Biochemist: The target is a putative eukaryotic GTP-binding protein, SAR2: MWIWEWFWNLLADLGLAYKSGKMLFLGLDNAGKTTLLHLLKDGKVSQHIPTQQPTMEELVMGNIKFNTYDLGGHTPARKVWKTYCTEVDAVIYIVDCAAPERFGESKKELDSLLNDEMLLNTPFLILGNKIDIPGAVSEAQLREAMGLTHTTGKGNVSCEGIRPIEVFMSSIVNRQGYPEGFKWISQYMK

The starting design is a 65-residue minibinder: QKLSEKKRELRDFAFDIFFGFILGGDPKEVLKVLKKAYNELSKKYPDPEFNKKLKKIYDFFVKLA

This is the structural model for those sequences.
Amino acid sequence: MWIWEWFWNLLADLGLAYKSGKMLFLGLDNAGKTTLLHLLKDGKVSQHIPTQQPTMEELVMGNIKFNTYDLGGHTPARKVWKTYCTEVDAVIYIVDCAAPERFGESKKELDSLLNDEMLLNTPFLILGNKIDIPGAVSEAQLREAMGLTHTTGKGNVSCEGIRPIEVFMSSIVNRQGYPEGFKWISQYMK
Amino acid sequence: QKLSEKKRELRDFAFDIFFGFILGGDPKEVLKVLKKAYNELSKKYPDPEFNKKLKKIYDFFVKLA
């Protein structure tokens, strides 16, 4: 049993969360998606990331299903996720802040997701990952590069008919930043 | 979904402690934070239903540690 599964079941039993839902973990290859999933599974940062990159992976954690897709490169992975991911409750979009040369590609994919009819009302959590790497960009630089200068707000913000979107800087390997992001987006999950 | 202030406080409490364990924190230090936060919330909200749920969260993490 995943450690996240036990936690989510506690919340659901107390009426603090819905019992089921889907999260999509999206982003370019090497952004940190697999590392984050391992951390949510057993509380450990994996030191042995497989050399084979999965293009799609569905994981079930209690009543929450996680789907991950590598976007970008030559693979039209976004077409594949649409087949499997009706009624998505949240998108976690991960960006490698230590690879600013790829921000153009990452923005193109994010914009495509934000304009997709299946996701128009779906909350987005943007994780600016790898802040532990020297030379990683600041939050302000990431926001400018991704077109995310005006977002929902990191507090308890009521969103009436407006899709929640927010940026949290993180280092998954250093276990920083993503907890606040997950706490923030959970207030908008059905 | 709208969450009441009390539900938000309970969920935030649970999230903060859960990630305290995942971040590789010393279980004894995480338990100190848990006890302090539990006592503060219990005093802030004397509501019996709130405290029943707060206790269940507290007991869950004490057993986890």

Where do they meet?

Structural biologist: Binder helix 1 lies against the target's largely hydrophobic N-terminal helix, including W4, F7 and L11, and a second stretch from R175 to Q187. Binder helix 3 covers target W6, F7, L10 and L14. All structures and binding changes here are computed predictions, not measurements.

Biochemist: Binder K7 touches target L16, and binder L23 meets target R175 and P179. How would you describe the impact of K7R/L23F on binding?

Structural biologist: Negative, the predictions suggest. R7 hydrogen-bonds to the backbone of target G15, and F23 adds target L39 and Y178. However, binder F15 and F18 lose some contact with the target's N-terminal helix, which may outweigh those gains.

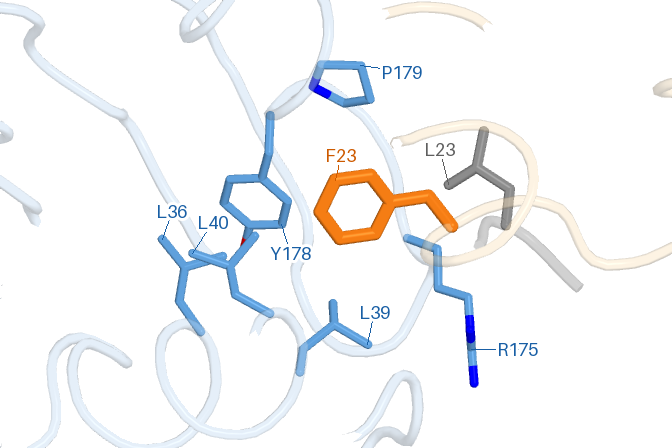
L23F near target L39, R175, Y178 and P179, with the old side chain gray, the new one orange and target residues blue. Each close-up shows one of several predicted models, with close polar atoms joined by dashes; only those that persist from model to model count as bonds in the text.

Biochemist: Binder I57 rests on target L14, and binder F61 on target F7. Does I57K/F61M compromise binding?

Structural biologist: Yes, severely, by prediction. The variant cannot be placed reliably. A charge beside leucine and the loss of an aromatic ring could each disrupt this nonpolar patch.

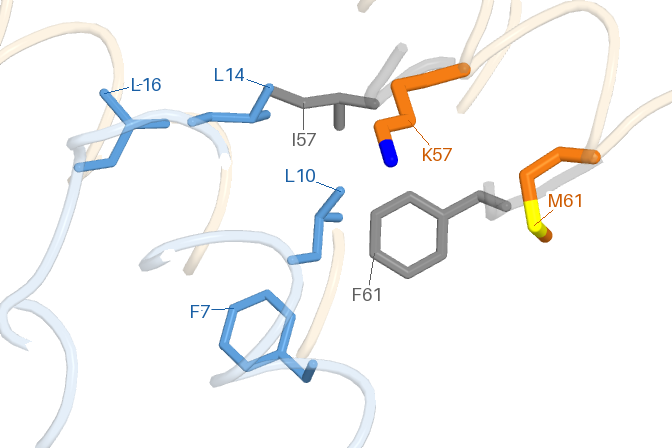
I57K/F61M laid onto the earlier pose, beside target F7, L10, L14 and L16.

Biochemist: Binder K56 also touches target L14. Might the K56R variant be expected to bind more poorly?

Structural biologist: No; it is predicted to bind better and becomes the incumbent, the design we build on. R56 still touches target L14. Its guanidinium may reach target D13 more easily, though the immediate contacts show no change.

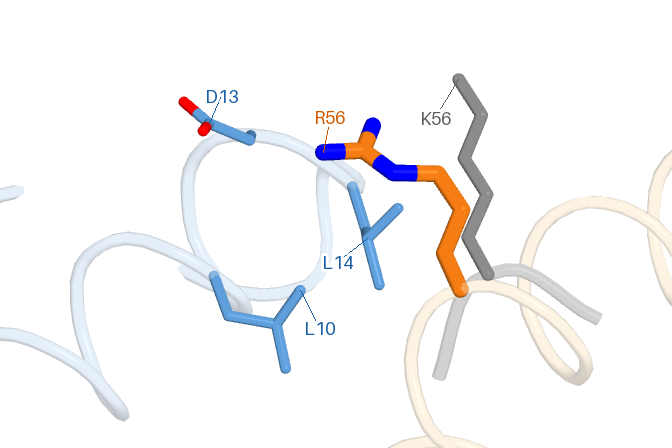
K56R beside target L10, D13 and L14.

Biochemist: Binder A14 sits against target F7. What is the impact of A14E?

Structural biologist: Strongly negative in the prediction, with no dependable arrangement of the complex. A snug hydrophobic spot probably cannot accommodate a larger, charged side chain.

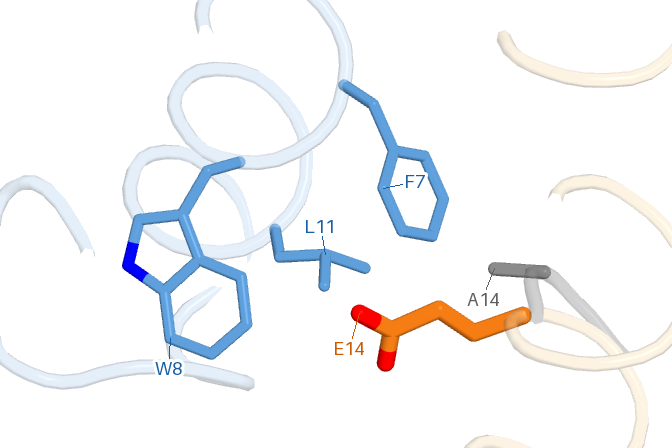
A14E laid onto the earlier pose, near target F7, W8 and L11.

Biochemist: Binder D12 grazes target K183, while binder F18 contacts target I3, W4 and F7. Does D12A/F18W compromise binding relative to the incumbent?

Structural biologist: Yes, predicted binding falls. A12 has no lasting contact, W18 trades target I3 for W8, and binder F15 loses target W4 and L11. The bulky indole may displace its neighbour, but either substitution could be responsible.

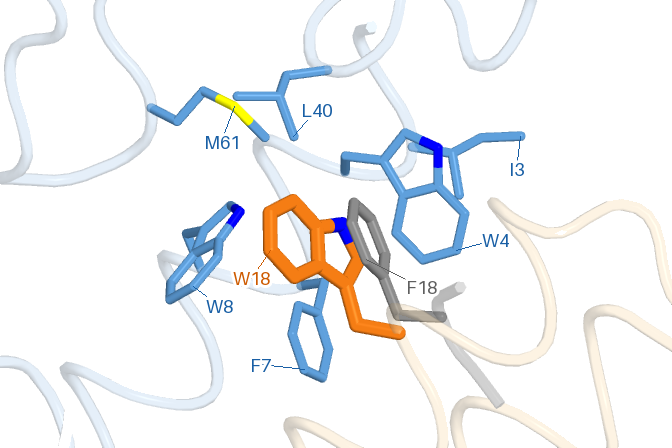
F18W among target I3, W4, F7 and W8.

Biochemist: Binder F19 lies against target Y178, P179 and F182, and binder R56 against target L14. Might F19I/R56K bind more poorly?

Structural biologist: Yes, poorer binding is expected. The binder shifts, with I19 meeting target P179, E180 and K183, and K56 retaining target L14. Undoing the helpful arginine plausibly contributes, so this says little about isoleucine alone.

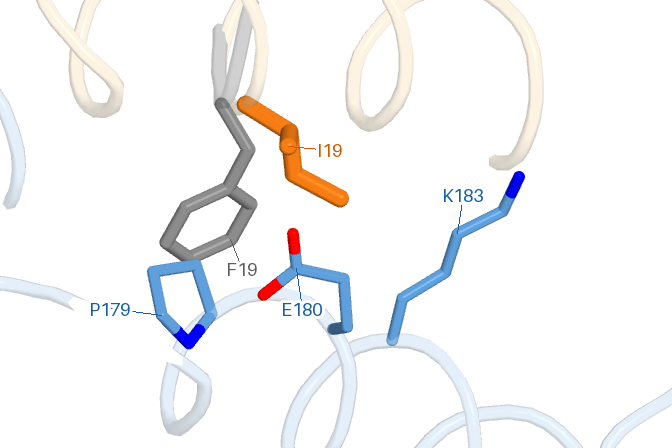
F19I near target P179, E180 and K183, with the old binder laid onto the new pose.

Biochemist: In the incumbent, K7 touches target L16, and L23 touches target R175 and Y178. How would you describe the impact of K7Q/L23E?

Structural biologist: Positive, as modelled, and both carry forward. Q7 keeps target L16, E23 lies against target R175 and P179, and binder Q1 gains target Y18. Glutamate may suit the arginine's surroundings, although the two substitutions cannot be credited separately.

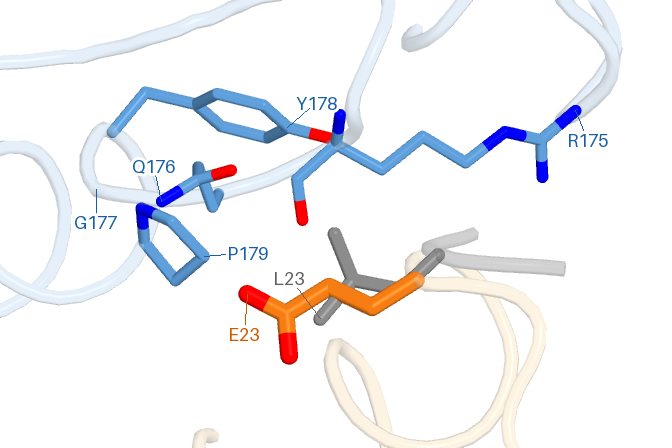
L23E beside the target stretch from R175 to P179.

Biochemist: Binder F18 nestles among target I3, W4 and F7. Does F18Y compromise binding?

Structural biologist: Yes, it is predicted to. Y18 keeps those partners, but binder F19 loses target W4. The added hydroxyl may be costly in such nonpolar surroundings.

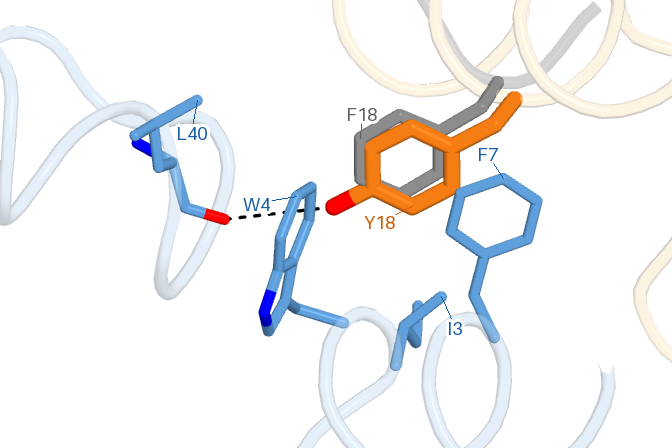
F18Y among target I3, W4, F7 and L40.

Biochemist: Binder Q7 contacts target L16. Binder K53 touches target L14 and hydrogen-bonds to its backbone. Might Q7L/K53Y bind more poorly?

Structural biologist: Yes, weaker binding is expected. Both new side chains keep their partners, but the hydrogen bond disappears, as does a salt bridge the incumbent's R56 makes with target D13. Those polar links probably help secure the end of the target helix.

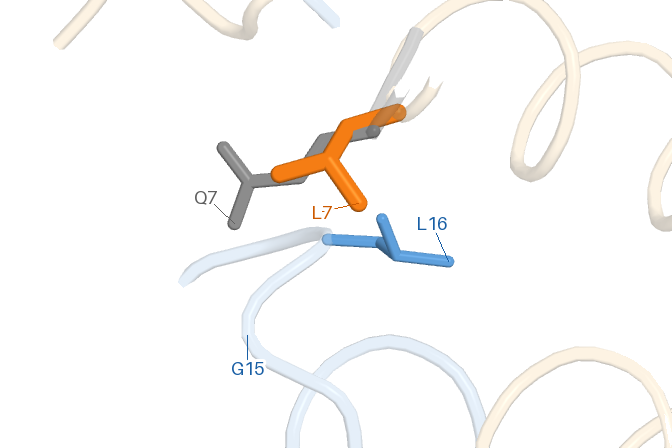
Q7L beside target G15 and L16.

Biochemist: Binder F19 now touches target W4, Y178, P179 and F182. What is the impact of F19I alone?

Structural biologist: Favorable, by prediction, giving a new incumbent. I19 meets target P179, E180 and K183. Binder F15 gains target F182 while losing W4, and binder D12 hydrogen-bonds to target N156. The smaller residue may let the helix settle differently. Unlike the earlier F19I variant, this one has binder R56, Q7 and E23, so context appears to matter.

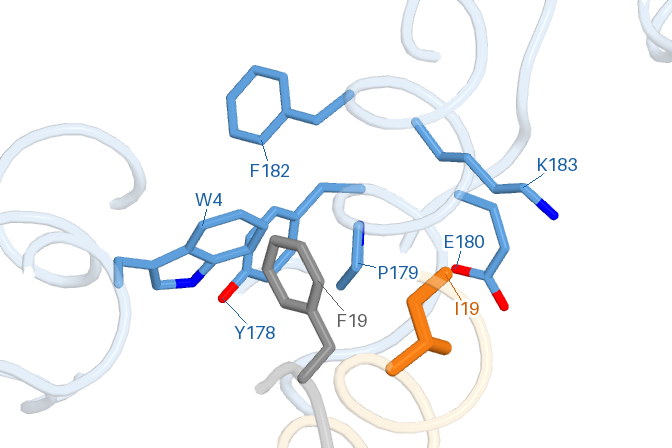
F19I with target W4, Y178, P179, E180, F182 and K183.

Biochemist: Binder D16 forms a salt bridge with target K183, and binder F18 still meets target I3, W4 and F7. Does D16E/F18L compromise binding?

Structural biologist: No, predicted binding roughly matches the incumbent, which stays. E16 preserves the bridge and L18 the same partners, suggesting that an aromatic ring is dispensable there.

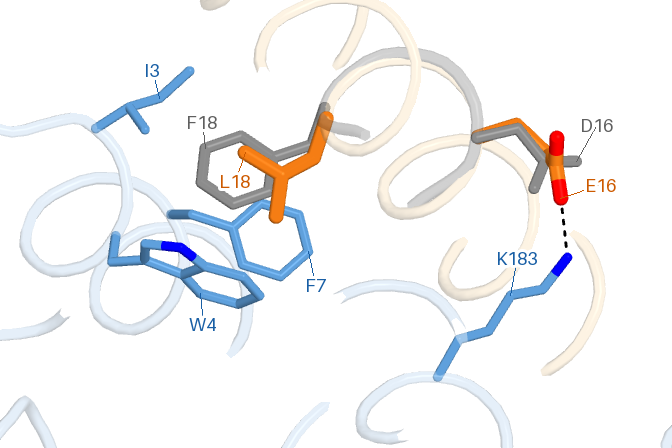
D16E/F18L with target I3, W4, F7 and K183.

Biochemist: Binder E23 touches target Q176 and P179, hydrogen-bonds to the G177 backbone and sits near the like-charged E180. Binder I57 covers target L14. Might E23R/I57E bind more poorly?

Structural biologist: Yes, much poorer binding is expected, and no trustworthy pose emerges. Both variants with a charge at binder position 57 fare badly, hinting that it needs a nonpolar residue, though neither isolates that change.

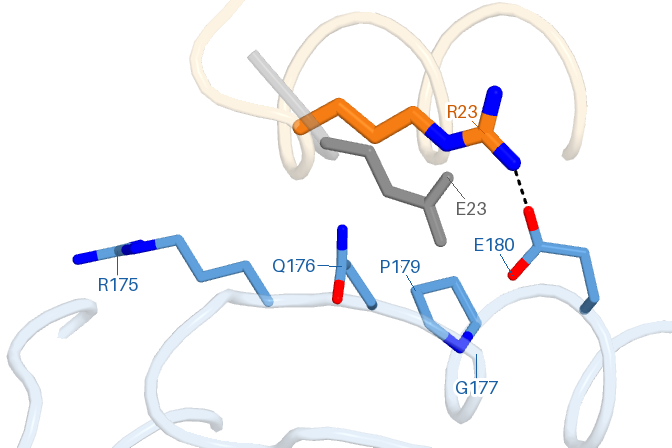
E23R near target R175, Q176, G177, P179 and E180.

Biochemist: How would you describe the impact of E23Q, which removes that binder charge beside target E180?

Structural biologist: Negative, according to the prediction. Q23 hydrogen-bonds to target E180, but the former loop contacts go. Binder I19 also loses target K183, and binder F60 loses target F7. Relieving the repulsion apparently fails to compensate.

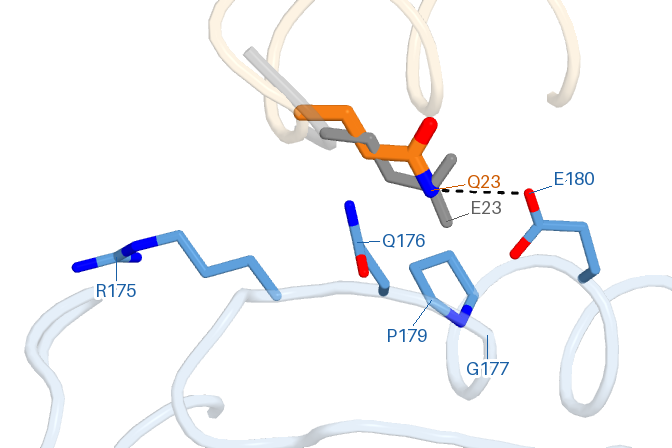
E23Q near target Q176, G177, P179 and E180.

Biochemist: Does E23N, a shorter amide replacing the same glutamate at the target's Q176 loop, compromise binding?

Structural biologist: No, computed binding is similar, and the incumbent keeps E23. N23 also swaps the loop contacts for a hydrogen bond to target E180. However, packing elsewhere survives and binder I22 gains target W4, which may explain the difference from glutamine.

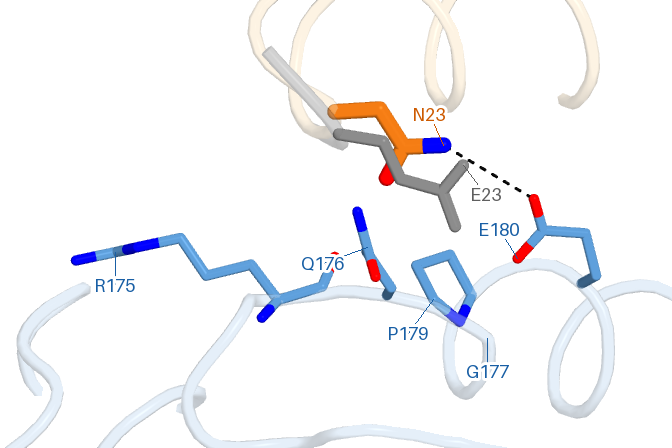
E23N near target Q176, G177, P179 and E180.

Biochemist: Binder F15 contacts target F7, L11, F182, K183 and S186, and binder I22 touches target I3. Might F15L/I22N bind more poorly?

Structural biologist: Yes, far weaker binding is predicted. L15 no longer reaches target F182 or S186, while N22 exchanges target I3 for a hydrogen bond to the R175 backbone. Lost hydrophobic burial at either position is a plausible cause.

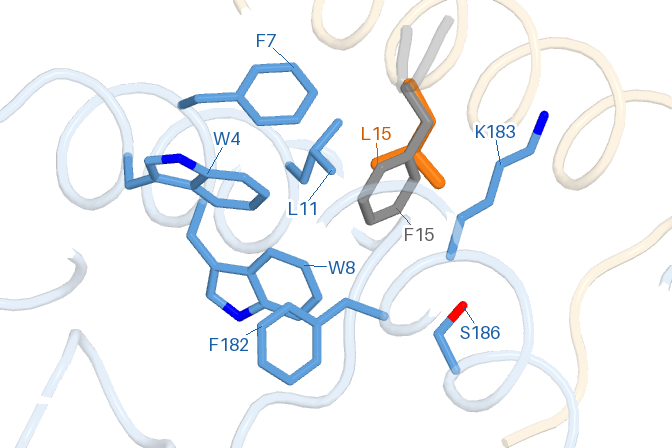
F15L among target F7, L11, F182, K183 and S186.

Biochemist: Binder L3, in a loop, only brushes target G15 and L16, and binder F15 occupies the pocket just described. What is the impact of L3F/F15W?

Structural biologist: Positive in the prediction, so both are kept. F3 rests against target L16 and Q187. W15 contacts target W4, F7, W8, L11, F182 and K183, and binder D12 gains a salt bridge to that lysine. The indole probably fills the pocket more fully, though F3 may share the credit.

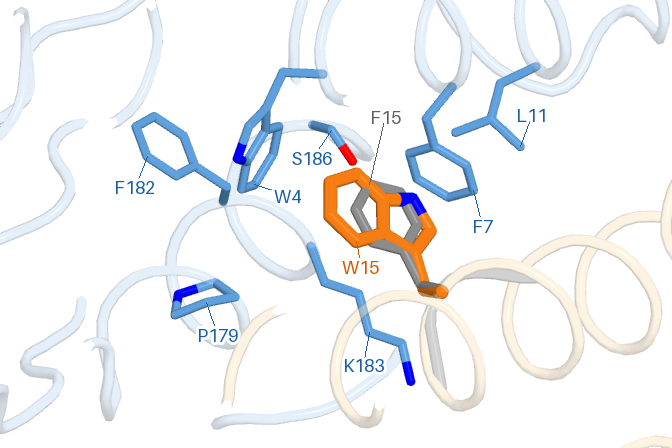
F15W among target W4, F7, L11, F182 and K183.

Biochemist: Which design is best overall?

Structural biologist: The one carrying L3F/K7Q/F15W/F19I/L23E/K56R, predicted to bind far better than the start through a confidently modelled interface: QKFSEKQRELRDFAWDIFIGFIEGGDPKEVLKVLKKAYNELSKKYPDPEFNKKLKRIYDFFVKLA

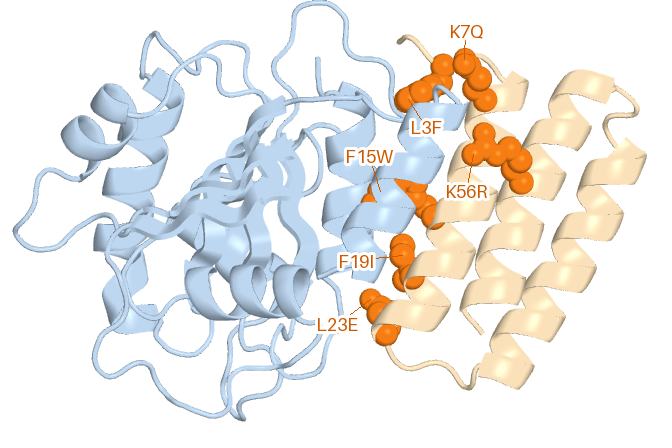
The whole final complex, with the target pale blue, the binder pale orange and side chains that differ from the start as orange spheres.

Biochemist: So what does this target want from a binder?

Structural biologist: The predictions favor a hydrophobic core on binder helix 1: a large aromatic at 15 bridging both target helices, small alanine at 14, phenylalanine or perhaps leucine at 18, and isoleucine at 22 and, in this background, 19. Binder I57, F60, F61 and L64 cover the target's N-terminal helix, and F3 extends the packing.

Around that core, they favor binder R56 near target D13, acids at binder 12 and 16 facing target K183, and glutamate or asparagine over glutamine at binder 23. They disfavor glutamate at binder 14 and tyrosine at 18. Paired substitutions also caution against charge at 57, tryptophan at 18, replacing K53, or shrinking 15 while making 22 polar.